Nanobody edits against a bacterial acyl carrier protein

Target, acyl carrier protein: MDRSEILAKIKEVAADKLDADPSDVTEEASFVDDLGADSLDVVELIMGLEDEFGIEISDEEAEKIRTVGDAVTFIAAQK

Starting nanobody: DVQLQASGGGSVQAGGSLRLSCVASQNIFSNNVAGWYRQVPGSQRERVALILEDSTRYAGSVEGRFTISRDNAKNSIYLQMNNLKPEDSAVYYCRAHAGRSYWGQGTQVTVSS

Folding the sequences together gives this model.
Amino acid sequence: MDRSEILAKIKEVAADKLDADPSDVTEEASFVDDLGADSLDVVELIMGLEDEFGIEISDEEAEKIRTVGDAVTFIAAQK
Amino acid sequence: DVQLQASGGGSVQAGGSLRLSCVASQNIFSNNVAGWYRQVPGSQRERVALILEDSTRYAGSVEGRFTISRDNAKNSIYLQMNNLKPEDSAVYYCRAHAGRSYWGQGTQVTVSS
Repeated sequence: MDRSEILAKIKEVAADKLDADPSDVTEEASFVDDLGADSLDVVELIMGLEDEFGIEISDEEAEKIRTVGDAVTFIAAQK
Repeated sequence: DVQLQASGGGSVQAGGSLRLSCVASQNIFSNNVAGWYRQVPGSQRERVALILEDSTRYAGSVEGRFTISRDNAKNSIYLQMNNLKPEDSAVYYCRAHAGRSYWGQGTQVTVSS
């Protein structure tokens, strides 16, 4: 799965979990600062990524995922 | 390894109530997100309710009718389902996330008109 496919899936997950317009979900967007996620939203987003990509994301790894681009980079490194 | 056991499903008429329980084999619910999902055949599991500490989140279709709660002394979470509708019929799964996801086996809820 290439980077653009990963980004597209992450946009779907973020739009669904954060009720965000997919066009606002850019690689530079911060889940908390730009997309308005609270603590529960962030955890739900992490769980959604695990489900979508069939992976496990540890709490330590989750702390490093702050932007959409961070999520893309992390997912790409798993594959 | 943590195991989750869901129970409390059954058949009820529309307007009725059910209470689901999910018991964990060890203390996992105190500081971790946990919740309930449901699935009808041919569809993806959908989030019904989540709880993290004192914060709760519900699917719009169940808000005001369902209440998630936690009892840390019993290593359990619950879903109180009131004013049930036929569209609430599904297999309900409990989930907890502590470094990874743990899922219960599921319990069938069937609501007849």

The site was an acidic, largely helical surface, where the target's hydrophobic L40, V43 and M47 lay among D38, D41, E44, E50, D51 and E56. The nanobody's V33, L50 and L52 covered the hydrophobic patch, its R47, R57, R95 and R100 formed salt bridges, and its H97 hydrogen-bonded to the target's E50. Numbering runs sequentially along each chain. All structures and outcomes here were computed, not measured.

L50M, in CDR2, scored below the starting design, the first incumbent. Leucine had touched the target's L40, E44 and M47. Methionine kept E44 and M47 but lost L40, and although the binder's R47 gained packing on E44, the branched leucine seemed the better fit.

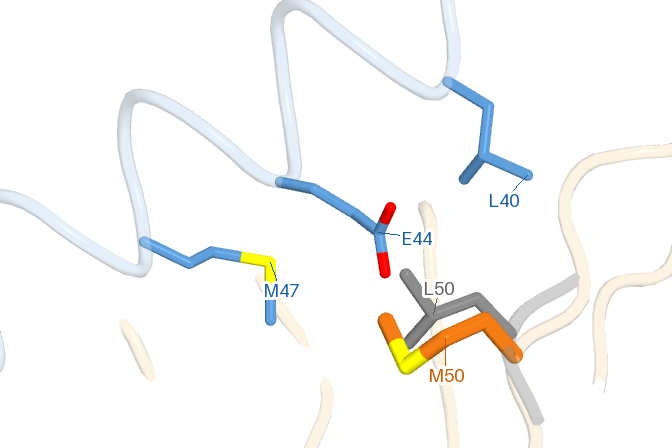
L50M near the target's L40, E44 and M47, with the old side chain gray, the new one orange and target residues blue. Dashes in these pictures mark polar contacts in a single prediction; the description keeps to bonds found in a majority of the models.

R95I, in CDR3, was computed to be unfavorable. Arginine had lain against the target's M47 and formed a salt bridge with D51. Isoleucine cannot supply that charge, a plausible reason why the mutant had no reliable pose.

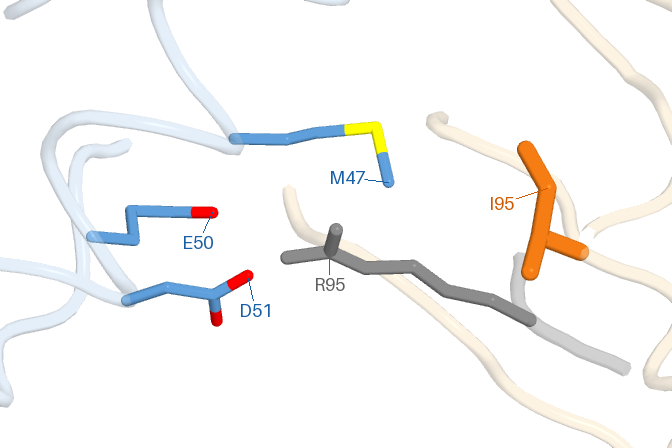
R95I with the target's M47, E50 and D51.

H97N, also in CDR3, made the modelled interaction much weaker. Histidine had packed against the target's M47 and E50 and hydrogen-bonded to E50. The mutant could not be placed confidently; asparagine can donate hydrogen bonds, but may have lacked the reach or packing surface.

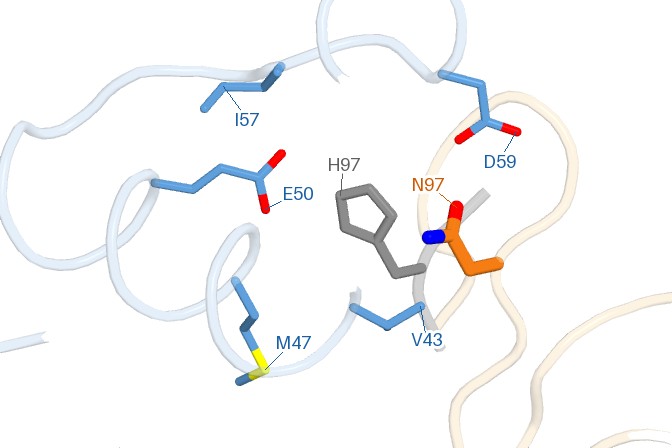
H97N with the target's V43, M47, E50, I57 and D59.

R95K scored far below the incumbent and gave no dependable pose. Since lysine kept the positive charge, arginine's longer, flat-ended side chain probably mattered for lying along the target's M47 while reaching D51.

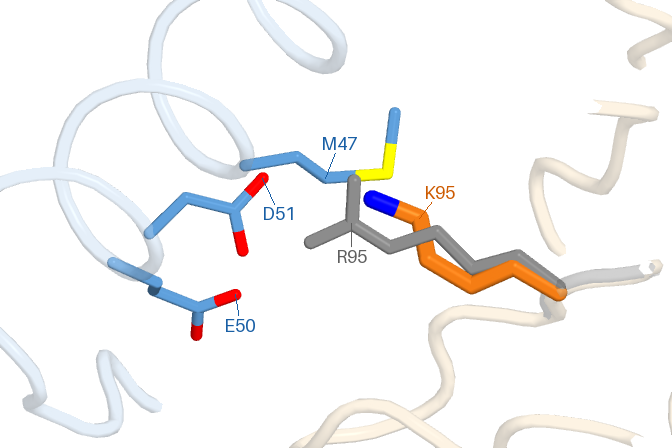
R95K, laid onto the earlier design's pose, with the target's M47, E50 and D51.

S55D+R95N+S101G was far less likely to bind, by the model, and its placement was uncertain. The serines had only grazed the target's L40 and E50, respectively. Losing the arginine that bridged to D51 fitted the earlier results, but an aspartate added near an acidic surface could also have contributed.

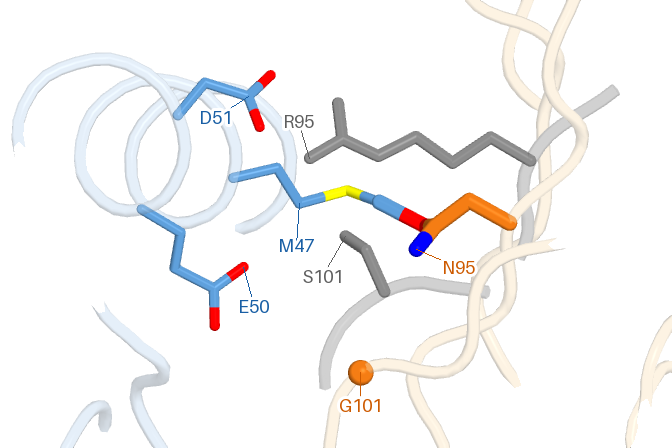
R95N and S101G with the target's M47, E50 and D51.

With H97V+G99S+S101R, the modelled interaction became much weaker, and no trustworthy pose emerged. Valine could not reproduce histidine's hydrogen bond to the target's E50, while the binder's G99 and S101 had made only marginal contact. The effects of these CDR3 edits could not be separated.

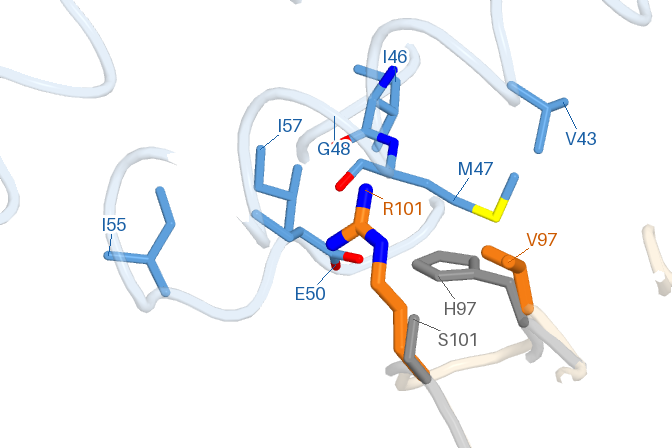
H97V and S101R, laid onto the earlier design's pose, with target residues including V43, M47, E50 and I57.

L52V+G99L+S101N was computed to be unfavorable, with the pose again unresolved. A shorter residue at 52 may have loosened the packing on the target's L40, or replacing glycine may have constrained CDR3 where it skirted the target's I57, S58 and D59. No edit could be singled out.

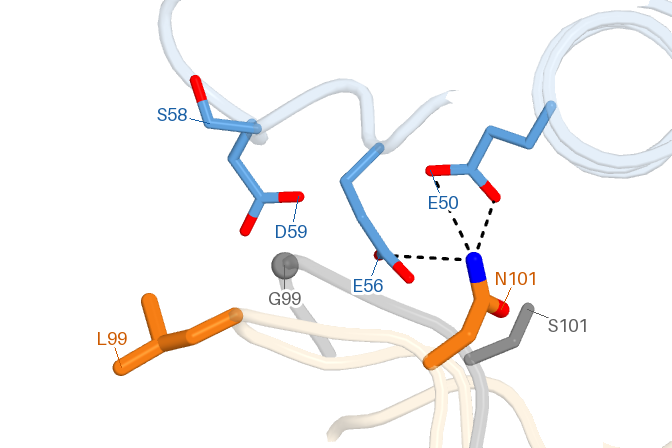
S101N and G99L with the target's E50, E56, S58 and D59.

S55K+T56L+H97K scored above the starting design and became the incumbent. The binder's K55 packed on the target's L40, which serine had scarcely reached, while position 56 stayed peripheral. K97 retained histidine's packing, formed a salt bridge with the target's E50 and hydrogen-bonded to the backbone of its I57. Both lysines suited the acidic surroundings, though the gain belonged to the set as a whole.

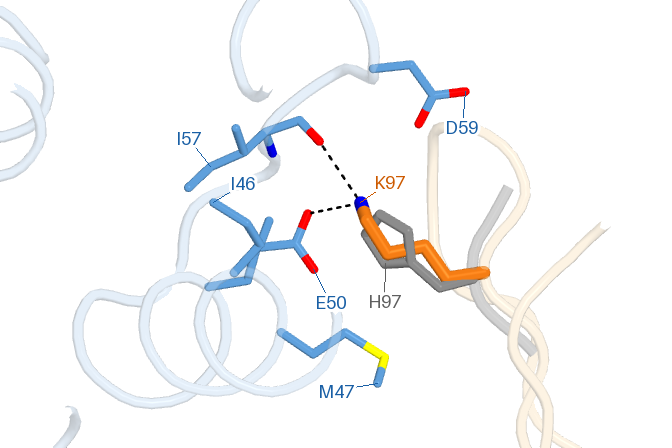
H97K with the target's I46, M47, E50, I57 and D59.

L50F+R57H+G99L scored far below this new incumbent and had no reliable pose. The binder's R57 had formed salt bridges with the target's D38 and D41, which a short, mostly neutral histidine would struggle to keep. Crowding by phenylalanine at the hydrophobic patch and the loss of glycine's flexibility were other possible causes.

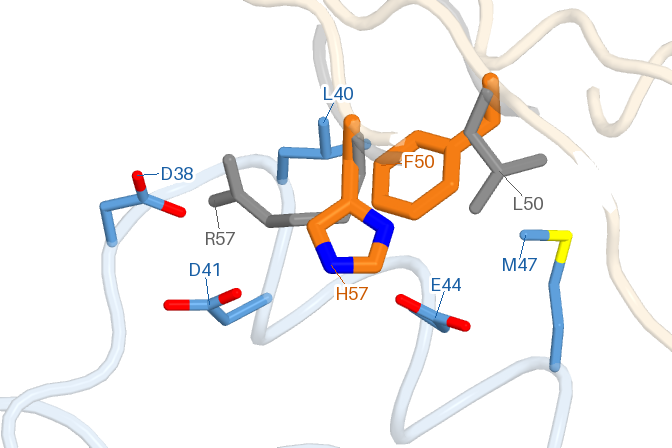
L50F and R57H, laid onto the earlier design's pose, with the target's D38, L40, D41, E44 and M47.

K97V was computed to be strongly unfavorable, leaving the complex without a convincing arrangement. Valine had no means of reproducing lysine's bonds to the target's E50 and I57 backbone. Together with H97N, this suggested that the position needed both reach and a hydrogen-bond donor.

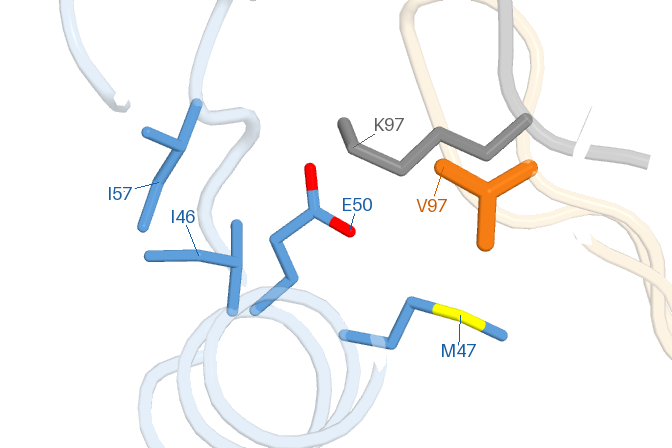
K97V with the target's I46, M47, E50 and I57.

S101N strengthened the modelled interaction and was carried forward. Serine had only brushed the target's E50, whereas asparagine hydrogen-bonded to it and made a backbone hydrogen bond with the target's E56. The slightly longer polar side chain apparently helped secure CDR3. The same edit had appeared in the unfavorable L52V+G99L+S101N mutant, showing how accompanying edits or a different background can hide a benefit.

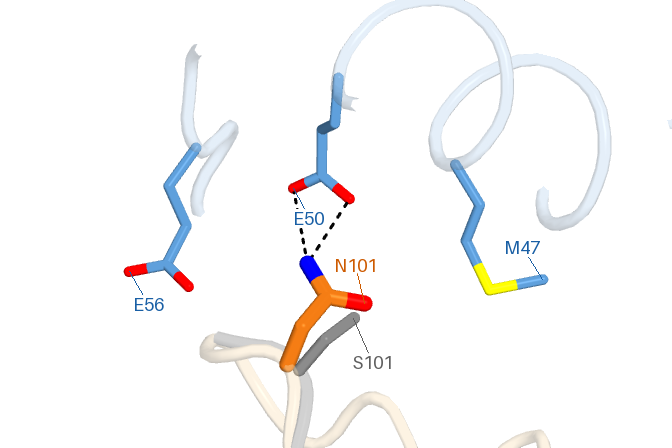
S101N with the target's M47, E50 and E56.

R100K scored about level with the incumbent, so arginine stayed. Both residues packed against the target's E56, suggesting that either long, positive side chain served here, unlike at position 95.

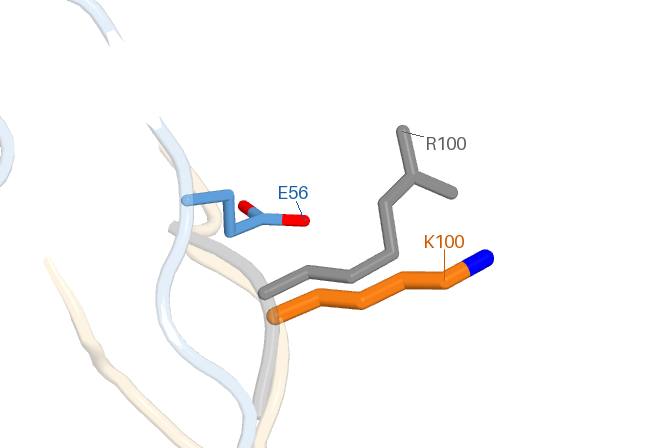
R100K with the target's E56.

L52Y+L56I+N101G was less likely to bind, by the model. Tyrosine extended position 52's contact from the target's L40 to S39 and V43, and isoleucine at 56 remained marginal. Glycine gave up N101's hydrogen bonds with the target's E50 and E56. That loss may have outweighed the added packing, but tyrosine was never tested alone.

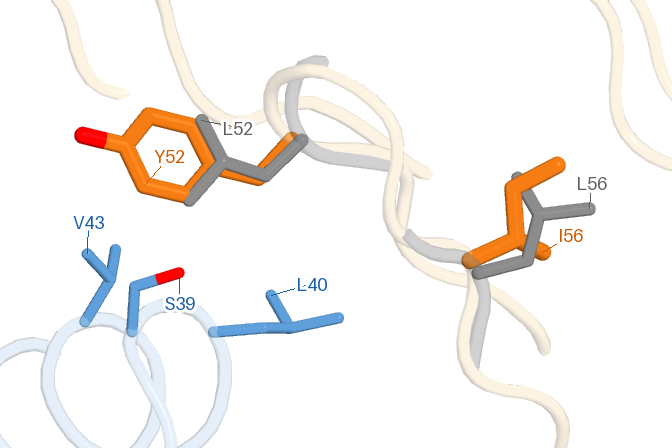
L52Y and L56I with the target's S39, L40 and V43.

K55R+K97W+N101S left the modelled interaction much weaker. R55 exchanged packing on the target's L40 for a salt bridge with D38. W97 spread across the target's V43, I46, M47, S58 and D59 and hydrogen-bonded to E50, but lost lysine's salt bridge and its bond to the I57 backbone. S101 bonded to E50 but not to the target's E56. Elsewhere, the binder's V33, R57 and R95 gained contacts while its L50 lost the target's L40. Broader contact apparently did not replace the specific bonds, though no single edit could be blamed.

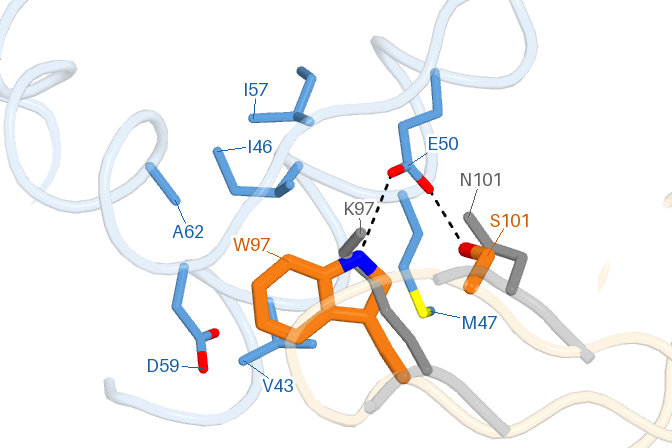
K97W and N101S with target residues including V43, I46, M47, E50, I57 and D59.

R57K, in CDR2, was computed to be favorable and joined the incumbent. Lysine gave up arginine's salt bridge with the target's D38 but kept the one with D41 and the packing on L40. It added packing and a salt bridge with E44, plus a hydrogen bond to the target's K17 backbone. Its compact charged tip seemed to fit better among these partners.

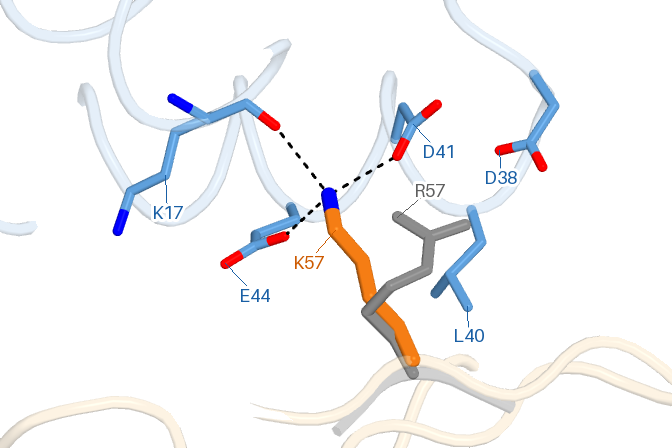
R57K with the target's K17, D38, L40, D41 and E44.

L50R scored far below the incumbent. Arginine formed a salt bridge with the target's E44 but lost leucine's packing on L40. The binder's K57 also lost its K17 backbone bond and its packing on E44, and the binder's R47 came close to the like charge of K17. Another cation here probably disturbed an already well-paired cluster.

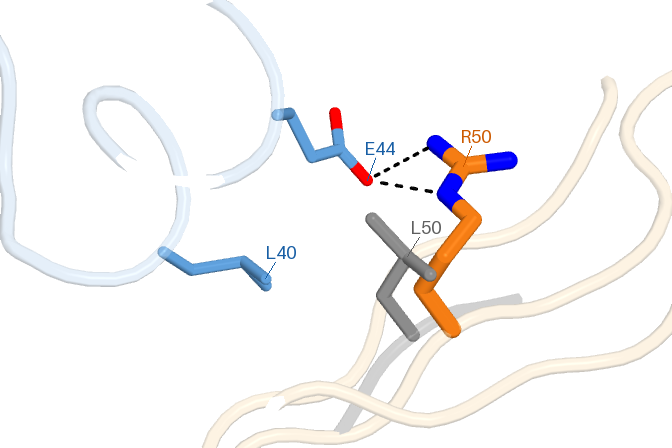
L50R with the target's L40 and E44.

The best design was therefore S55K+T56L+H97K+S101N+R57K, which scored far above the start and had a confidently predicted interface.

Final nanobody: DVQLQASGGGSVQAGGSLRLSCVASQNIFSNNVAGWYRQVPGSQRERVALILEDKLKYAGSVEGRFTISRDNAKNSIYLQMNNLKPEDSAVYYCRAKAGRNYWGQGTQVTVSS

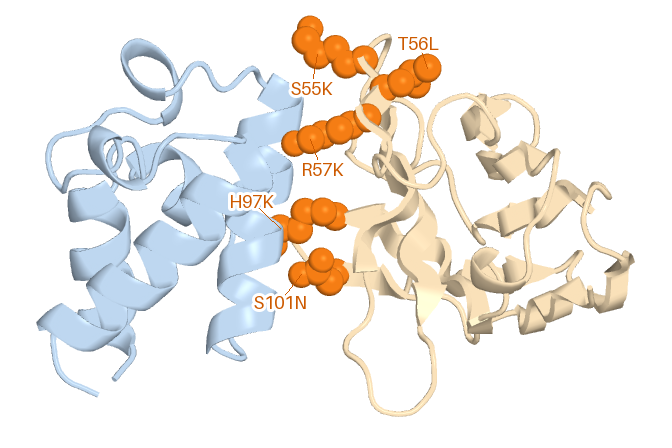
The whole final complex, with the target pale blue, the binder pale orange and side chains that differ from the start as orange spheres.

The predictions favored a hydrophobic center surrounded by precisely placed positive charges. The binder's V33, Y37, L50 and L52 covered the target's L40, V43 and M47, with leucine preferred at 50. On one flank, the binder's R47 paired with the target's E44, and lysine at 57 reached both D41 and E44. On the other, arginine at 95 bridged to the target's E50 and D51, lysine at 97 engaged E50 and the I57 backbone, and asparagine at 101 bonded with E50 and E56. Position 100 accepted arginine or lysine, while K55 and L56 were supported only as part of a set. The predictions argued against replacing R95, even with lysine, against short neutral residues at 97, and against putting a charge at 50, acidic though this target is.